The antibody fragment in this story covers a patch of strands and loops, with a bit of helix at its edge, on a cupin domain-containing protein from Streptomyces. The patch mixes greasy side chains, exposed backbone and charges of both signs.

The target: MLPGFSVTSAHDVQATTLNGGLITVKTIKEATPQDPSVIQEYFMAPGADAGEDPHHEVEILYILEGDFHDGEQVWPAGSVISGQPGSVHYPSSASGCRFLAVFPNGMGEAA

The starting binder: VH: EVQLVESGGGLVQPGGSLRLSCAASEFSISDLSLSWVRQAPGKGLEWVSVIDSGGSTLYADSVKGRFTISRDNSKNTLYLQMNSLRAEDTGVYYCARDLSGVFLYWGQGTLVTVSS VL: DIQMTQSPSSLSASVGDRVTITCQASQDISNYLNWYQQKPGKAPKLLIFDANILFTGVPSRFSASGSGTDFTFTISSLQPEDIATYYCHQFYSSPWTFGQGTRLEIK

Predicted structure:
């Protein structure tokens, strides 16, 4: 391992579930004091619906495959979606999708 | 609820042709990956072909050059054109929602019998 | 092509038994492996994806583990409705290939 570098493989990360099991999340990169960024891999099964998803920090999504509906329209694979602090979207997927979520400044704390 | 429904199977002689259809409901097939998977009587599953979100296609070697996967977004329907059919093509043909190699949802299948 | 070899080809067990099925890939496929259940006369159903993640609606008695070349599928306490053929499936590289299947029956 090169000095100053670390590696985590998504297949070594234990998944957690949301939305009654329809959404699976792997946190591949956790925040640290030196690097607040967080990277998560999402799987949405057919019919997954996260509901209102507000953001306190910047969130960047990269759609890997499938139909990601943001509440207004569907974004296909290859789309990069940037959400500014204070923005809200309503993620769902009719047929299933995979995407990365990147939080360059961390996810913020819940009140 | 999302559904996939296959049709177009039947009895055909060796060397003949069939076109299978897979109609999708409750979701658009535009920009999605979909696969055909087949199963010979009493045998295991065999992947046949995929069409990806960009319209690129892949085929199993056993069908390459004889089968063509396609879709018609206006009809929300996936197709498999099968030409130069052989006895070993006999089986149930399933279409499946293919999320990067994970077959999330399958249709009920349609039977193709190639016999003289 | 990546060959997937399942063991055993068939299995008889009693209700309540722990059932284990293995799948071996001919090369390293990381965690790109799924497990499907197929009941007689029905389409396959996804049970487990990415080697160990339980699909929604699948009972918790089903589980799986492994990465690389060796994969294991387990039913912790066999139920009558689990009579089926079980398939592993690699999606590491095309052509996507399945194991030959394991037919599970109740004694």
């Amino acid at each position: 391992m090169l000095p100053g570098f670390s590696v985590t493989s998504a297949h070594d990360v234990q998944a957690t579930t949301l939305n009654g099991g329809l959404i699976t999340v792997k946190t591949i990169k956790e925040a640290t004091p030196q690097d607040p960024s967080v990277i998560q891999e999402y799987f949405m099964a057919p019919g997954a619906d996260a509901g209102e998803d507000p953001h306190h920090e910047v969130e960047i999504l990269y759609i890997l495959e499938g139909d990601f509906h943001d509440g207004e329209q569907v974004w296909p694979a290859g789309s990069v979606i940037s959400g500014q602090p204070g923005s809200v979207h309503y993620p769902s997927s009719a047929s299933g999708c995979r995407f990365l979520a990147v939080f360059p400044n961390g996810m913020g704390e819940a009140a | 609820e999302v559904q996939l429904v296959e049709s177009g199977g039947g009895l055909v002689q060796p060397g003949g042709s069939l076109r299978l259809s897979c109609a999708a409901s409750e979701f658009s097939i535009s920009d999605l990956s979909l696969s055909w998977v087949r199963q010979a009587p009493g045998k295991g599953l065999e992947w046949v072909s995929v069409i990806d979100s960009g319209g690129s296609t892949l085929y199993a070697d056993s069908v390459k050059g004889r089968f063509t996967i396609s879709r018609d977004n206006s009809k929300n329907t996936l197709y498999l054109q099968m030409n130069s059919l052989r006895a070993e093509d006999t089986g149930v043909y399933y279409c499946a929602r293919d999320l990067s190699g994970v077959f999330l949802y399958w249709g009920q299948g349609t039977l193709v019998t190639v016999s003289s | 092509d990546i060959q997937m070899t399942q063991s055993p080809s068939s299995l008889s067990a009693s209700v309540g038994d722990r059932v284990t099925i293995t799948c071996q890939a001919s090369q390293d496929i990381s965690n790109y492996l799924n497990w499907y259940q197929q009941k007689p006369g029905k389409a396959p159903k996804l049970l487990i994806f990415d080697a160990n993640i339980l699909f929604t609606g699948v009972p918790s008695r089903f589980s799986a583990s492994g990465s690389g070349t060796d994969f294991t599928f387990t039913i912790s306490s066999l139920q009558p409705e689990d009579i089926a053929t079980y398939y592993c499936h690699q999606f590491y590289s095309s052509p996507w290939t399945f194991g030959q299947g394991t037919r599970l029956e109740i004694k």

Binder residues carry a VH or VL tag and are numbered sequentially along each chain; untagged residues are the target's. Every structure and outcome here is a computer prediction, with nothing measured in a lab. Each candidate is built on the running best and compared with it, beginning with the starting binder.

Does R to E at VH position 97 strengthen, weaken or preserve binding? The arginine forms a salt bridge with E65 and hydrogen bonds to S95 and the backbone of S95 and G96. It weakens binding greatly, by this estimate, and no reliable pose emerges. Glutamate cannot donate those hydrogen bonds and probably repels E65.

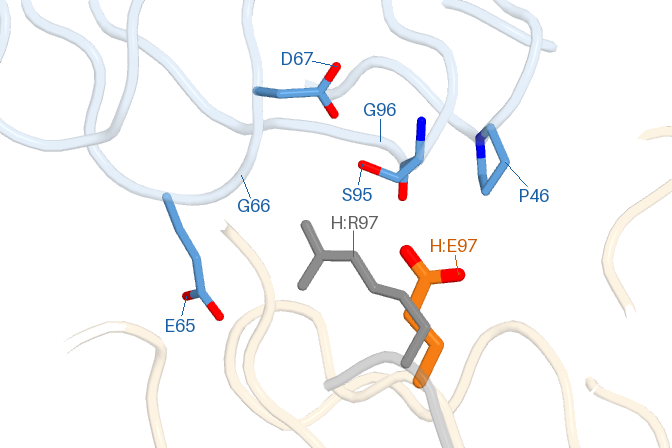
VH R97E near E65, S95 and G96, with the old side chain in gray, the new one in orange and target residues in blue. The close-ups each come from a single predicted structure, whose polar contacts are dashed; the description keeps to bonds found in a majority of the models.

Does L to T at VH position 104 make a better binder? The leucine rests against F43 and P46. No, a much worse one is predicted, with no settled placement. Threonine is shorter and more polar, so it likely leaves this greasy spot poorly covered.

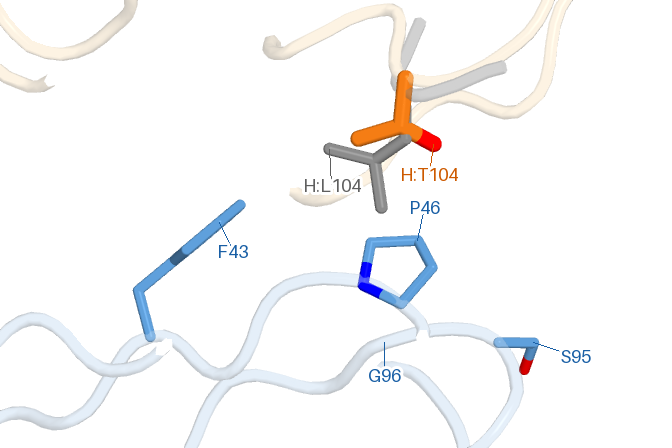
VH L104T beside F43 and P46.

What's the verdict on R to N at VH position 97, the arginine that links E65, S95 and G96? Very unfavourable in the prediction, which cannot dock it convincingly. Even a neutral replacement fares badly, suggesting that arginine's reach and hydrogen bonding matter beyond simply avoiding repulsion.

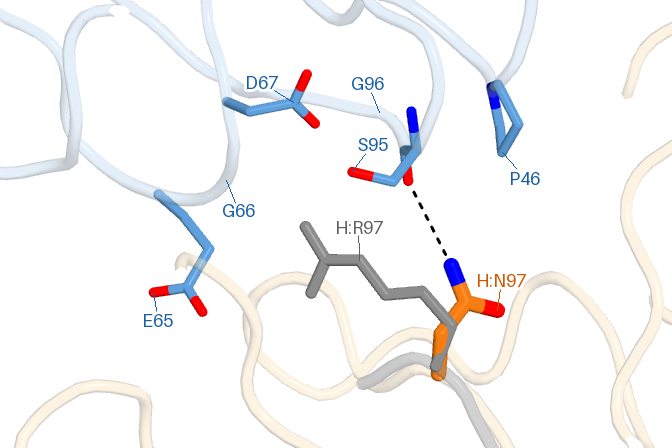
VH R97N near E65, S95 and G96.

How does binding respond to D to Q at VH position 31, D to Q at VL position 50 and F to M at VL position 55? The old residues touch P76, pair with R98, and lie against F43 and A45, respectively. It weakens sharply, by this estimate, and the pose is uncertain. The lost salt bridge is a suspect, but any of the substitutions could contribute.

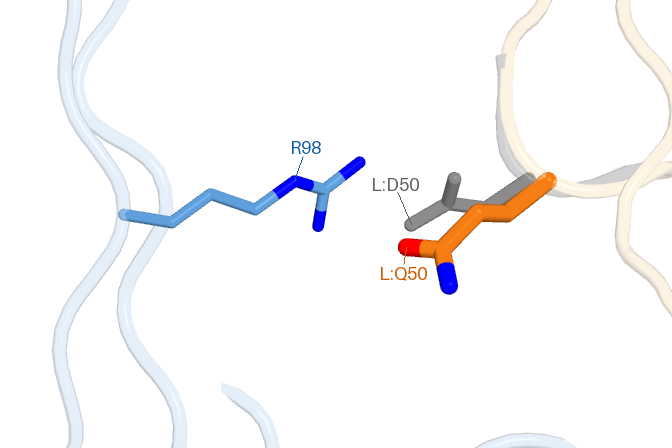
VL D50Q near R98, with the variant laid onto the earlier design's pose.

Is the binder better with N to G at VL position 31, where asparagine leans on H11? Yes, the prediction says so, and this becomes the running best. Glycine hardly reaches H11, so added contact doesn't explain the gain. Perhaps the loop benefits from more room or backbone freedom.

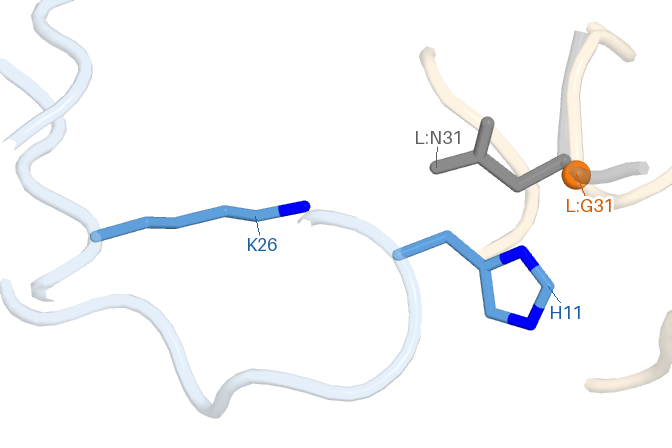
VL N31G near H11 and K26.

What's the verdict on F to Y at VL position 55? In the running best, this phenylalanine contacts F43. Favourable: predicted binding improves, and the substitution is kept. Tyrosine meets both F43 and A45, probably preserving the aromatic packing while extending a little farther.

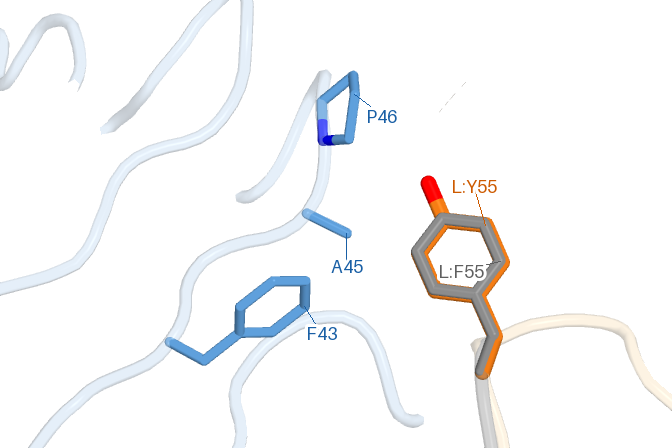
VL F55Y beside F43, A45 and P46.

What happens to binding with F to L at VH position 27, G to P at VL position 31 and Y to R at VL position 55? The phenylalanine sits against S95, the glycine grazes H11, and the tyrosine covers F43 and A45. Predicted binding falls steeply, with no dependable pose. Removing aromatic rings and stiffening a loop could each hurt, and their effects can't be separated.

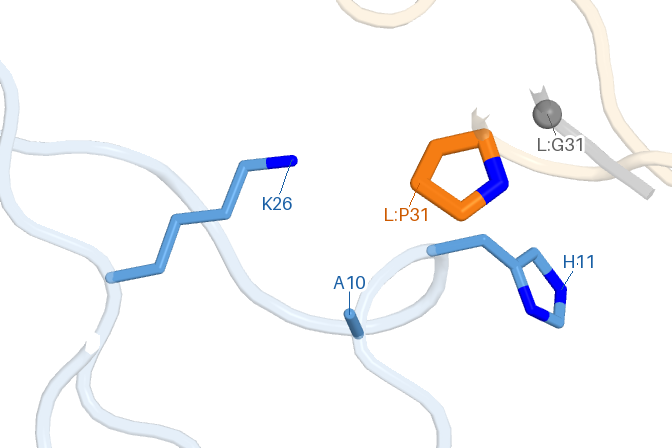
VL G31P near A10, H11 and K26.

Do D to I at position 31, S to A at position 33 and Y to I at position 105, all in VH, make a better binder? The aspartate touches P76, the serine hydrogen bonds to E65, and the tyrosine contacts P46 and hydrogen bonds to the S95 backbone. Yes, as modelled, and all three are carried forward. VH I31 lies against D67 and P76, VH A33 only brushes E65, and VH I105 contacts P46 and S95. Better nonpolar packing may outweigh the lost hydrogen bonds, though the credit belongs to the set.

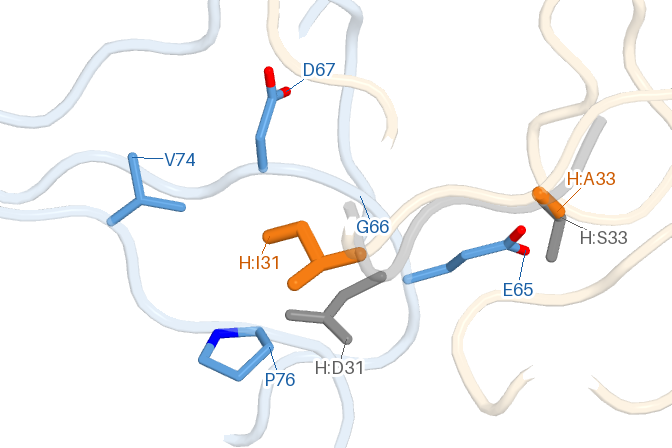
VH D31I and VH S33A near E65, D67 and P76.

What's the verdict on S to D at VL position 30, where serine now only skims H11? Neutral: predicted binding is about the same, so the running best stays. Aspartate makes fuller contact with H11, which apparently adds little at this edge of the interface.

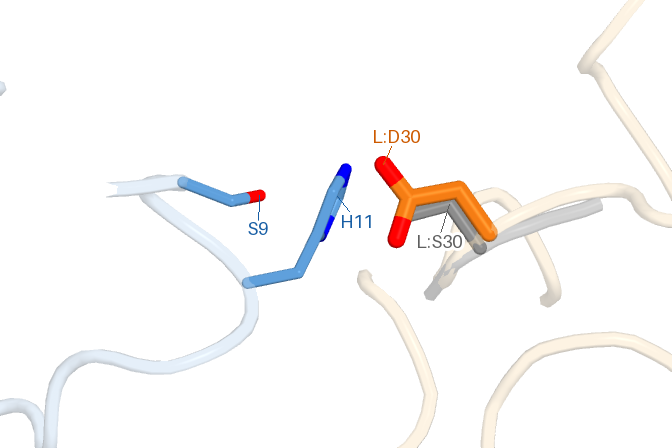
VL S30D near S9 and H11.

Does I to R at VH position 105 strengthen, weaken or preserve binding? The isoleucine nestles against P46 and S95. It weakens binding considerably, by this estimate. Arginine scarcely meets P46, and the packing of VH L32 on D67 and VH R97 on S95 is lost too. A long, charged side chain seems to unsettle a spot that accommodates tyrosine or isoleucine.

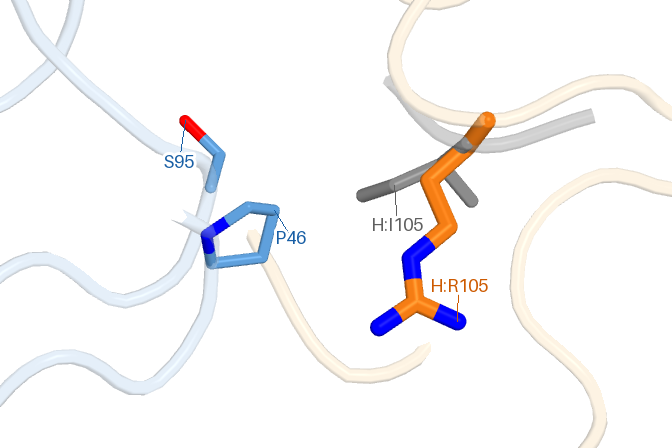
VH I105R beside P46 and S95.

Is the binder improved by G to A at position 31, F to V at position 49 and I to P at position 53, all in VL? The glycine grazes H11, the framework phenylalanine meets F43, and the isoleucine covers A15 and T24. No, it is predicted to be far worse. Alanine touches H11 and VH V2 picks up A94, but neither the valine nor the proline keeps a steady contact, and VH L99 loses R98. The missing hydrophobic packing is a plausible cause, though no substitution is isolated.

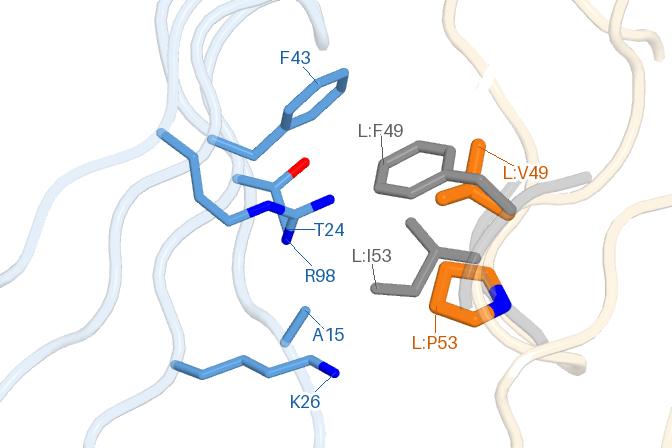
VL I53P and VL F49V near A15, T24 and F43.

What's the verdict on L to Y at position 99, S to P at position 100 and L to Y at position 104, all in VH? VH L99 sits among F43, E65, G96, C97 and R98, the serine hydrogen bonds to E65 through side chain and backbone, and VH L104 contacts F43 and P46. Strongly unfavourable in the model, which finds no trustworthy pose. The tyrosines may be too bulky, and proline can donate neither of serine's hydrogen bonds.

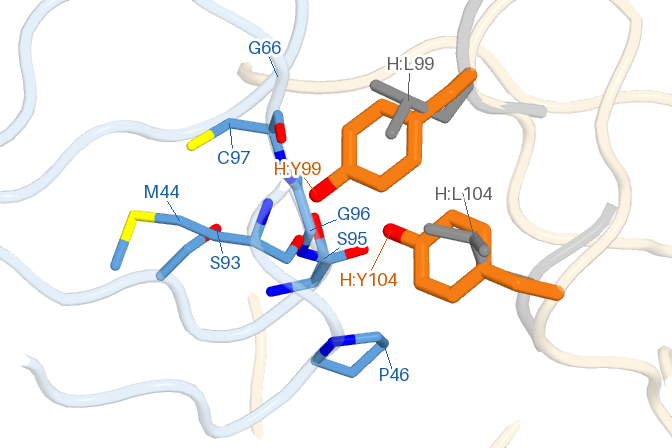
VH L99Y and VH L104Y near P46, G96 and C97, with the variant laid onto the earlier design's pose.

Where does binding go with L to D at VH position 99, L to R at VH position 104 and Y to F at VL position 32? Both leucines contact F43 and its surroundings, while the tyrosine rests on H11. Far down, by this estimate, and the placement is unresolved. Burying charges where leucines sat is the likeliest problem, although the lost hydroxyl could also matter.

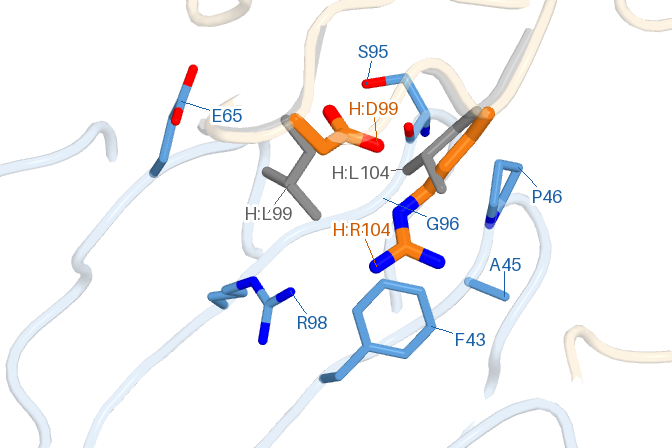
VH L99D and VH L104R near F43, P46 and E65, with the variant laid onto the earlier design's pose.

Do F to Y at VH position 27, R to Q at VH position 97 and D to Q at VL position 50 make a better binder? The phenylalanine touches S95, the arginine hydrogen bonds to S95 and G96, and the aspartate pairs with R98. No, the prediction is much worse and offers no clear pose. That fits the other replacements of VH R97, but the loss of the R98 salt bridge may share the blame.

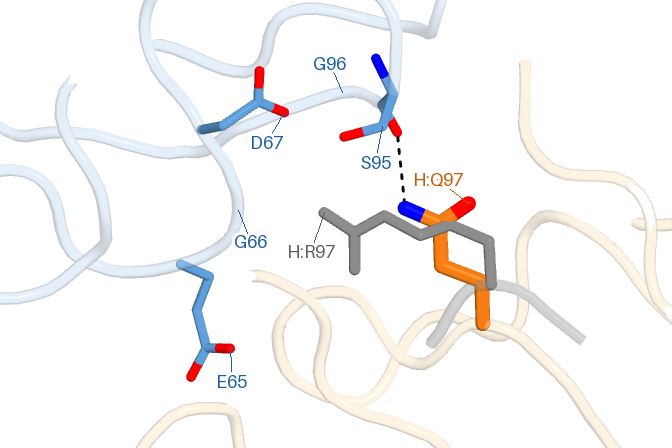
VH R97Q near E65, S95 and G96.

What's the verdict on D to P at VL position 50, the partner of R98? Highly unfavourable for predicted binding, with no secure pose. This supports a role for the salt bridge, though proline may also distort the loop.

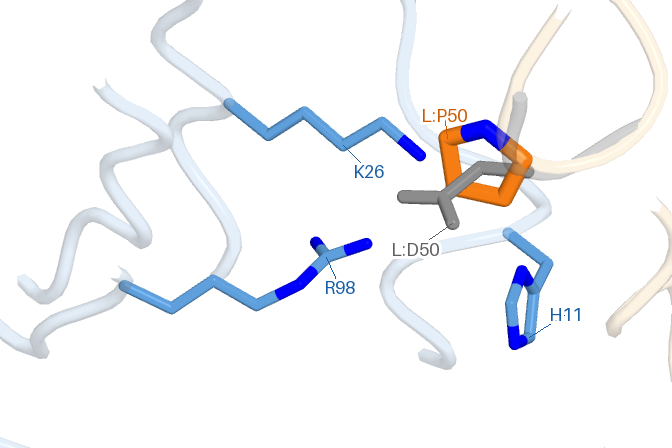
VL D50P near R98, H11 and K26, with the variant laid onto the earlier design's pose.

How does binding fare with A to S at position 33, S to G at position 53 and L to R at position 99, all in VH? The alanine and serine lightly brush E65 and A77, respectively, while the leucine fills the space between F43, E65 and R98. It weakens markedly, by this estimate, leaving the pose in doubt. Serine at VH position 33 was present in earlier designs that docked, so suspicion falls mainly, without proof, on arginine crowding in beside R98.

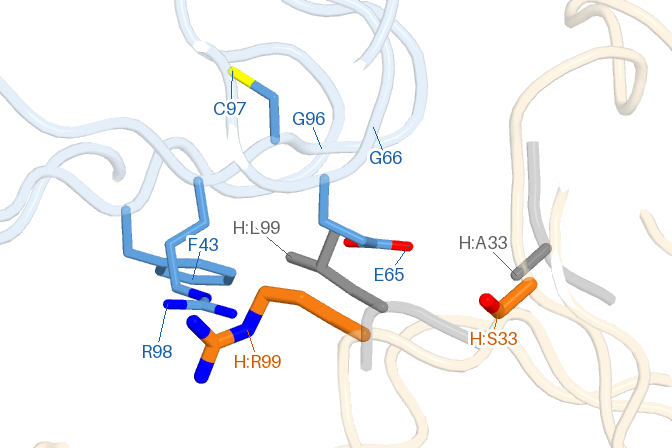
VH L99R and VH A33S near F43, E65 and R98.

Does L to N at VH position 99 make a better binder? The leucine touches F43, E65, G96, C97 and R98. No, a far worse one is predicted. Asparagine keeps only the E65 contact. Since it is close to leucine in size, the site appears to need greasiness as well as fit.

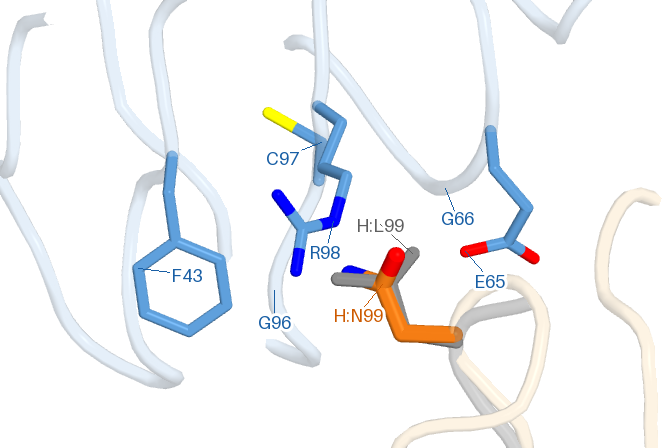
VH L99N among F43, E65, G96, C97 and R98.

The overall best design carries VH D31I, S33A and Y105I together with VL N31G and F55Y. It is predicted to bind far better than the starting binder, and its modelled interface is confident.

Its sequence: VH: EVQLVESGGGLVQPGGSLRLSCAASEFSISILALSWVRQAPGKGLEWVSVIDSGGSTLYADSVKGRFTISRDNSKNTLYLQMNSLRAEDTGVYYCARDLSGVFLIWGQGTLVTVSS VL: DIQMTQSPSSLSASVGDRVTITCQASQDISGYLNWYQQKPGKAPKLLIFDANILYTGVPSRFSASGSGTDFTFTISSLQPEDIATYYCHQFYSSPWTFGQGTRLEIK

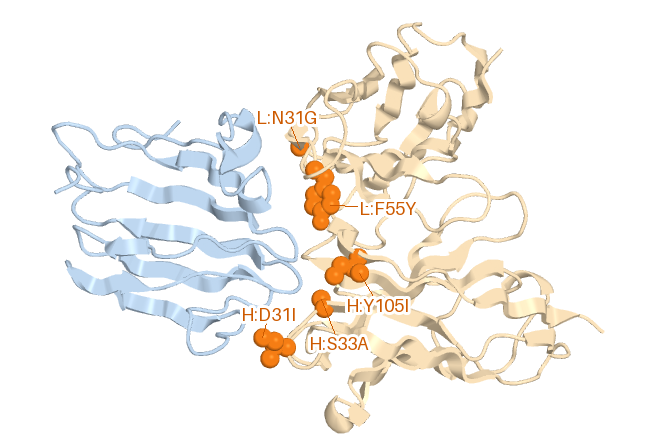
The final complex, with the target in pale blue, the binder in pale orange and side chains that differ from the start as orange spheres.

So what does this target want? The predictions favor a hydrophobic centre around F43 and P46, with leucines at VH positions 99 and 104 and an uncharged packing residue such as isoleucine at VH position 105. Aromatics at VL positions 49 and 55 flank F43, with tyrosine preferred at 55, and VL I53 extends the cover to A15 and T24.

Around that centre, they favor specific polar partners: arginine at VH position 97 for S95 and G96, and aspartate at VL position 50 for R98. VH S100 supplies hydrogen bonds to E65, though it is never tested alone. At the rim, glycine beats asparagine at VL position 31, VH I31 and A33 help as part of a set with VH I105, and extra contact with H11 from VL position 30 brings no clear gain.

The predictions argue against polar or charged replacements for the central leucines, arginine at VH position 105, and giving up VH R97 or VL D50. Every candidate that adds a proline to a contact loop also fares poorly, though mostly in the company of other substitutions.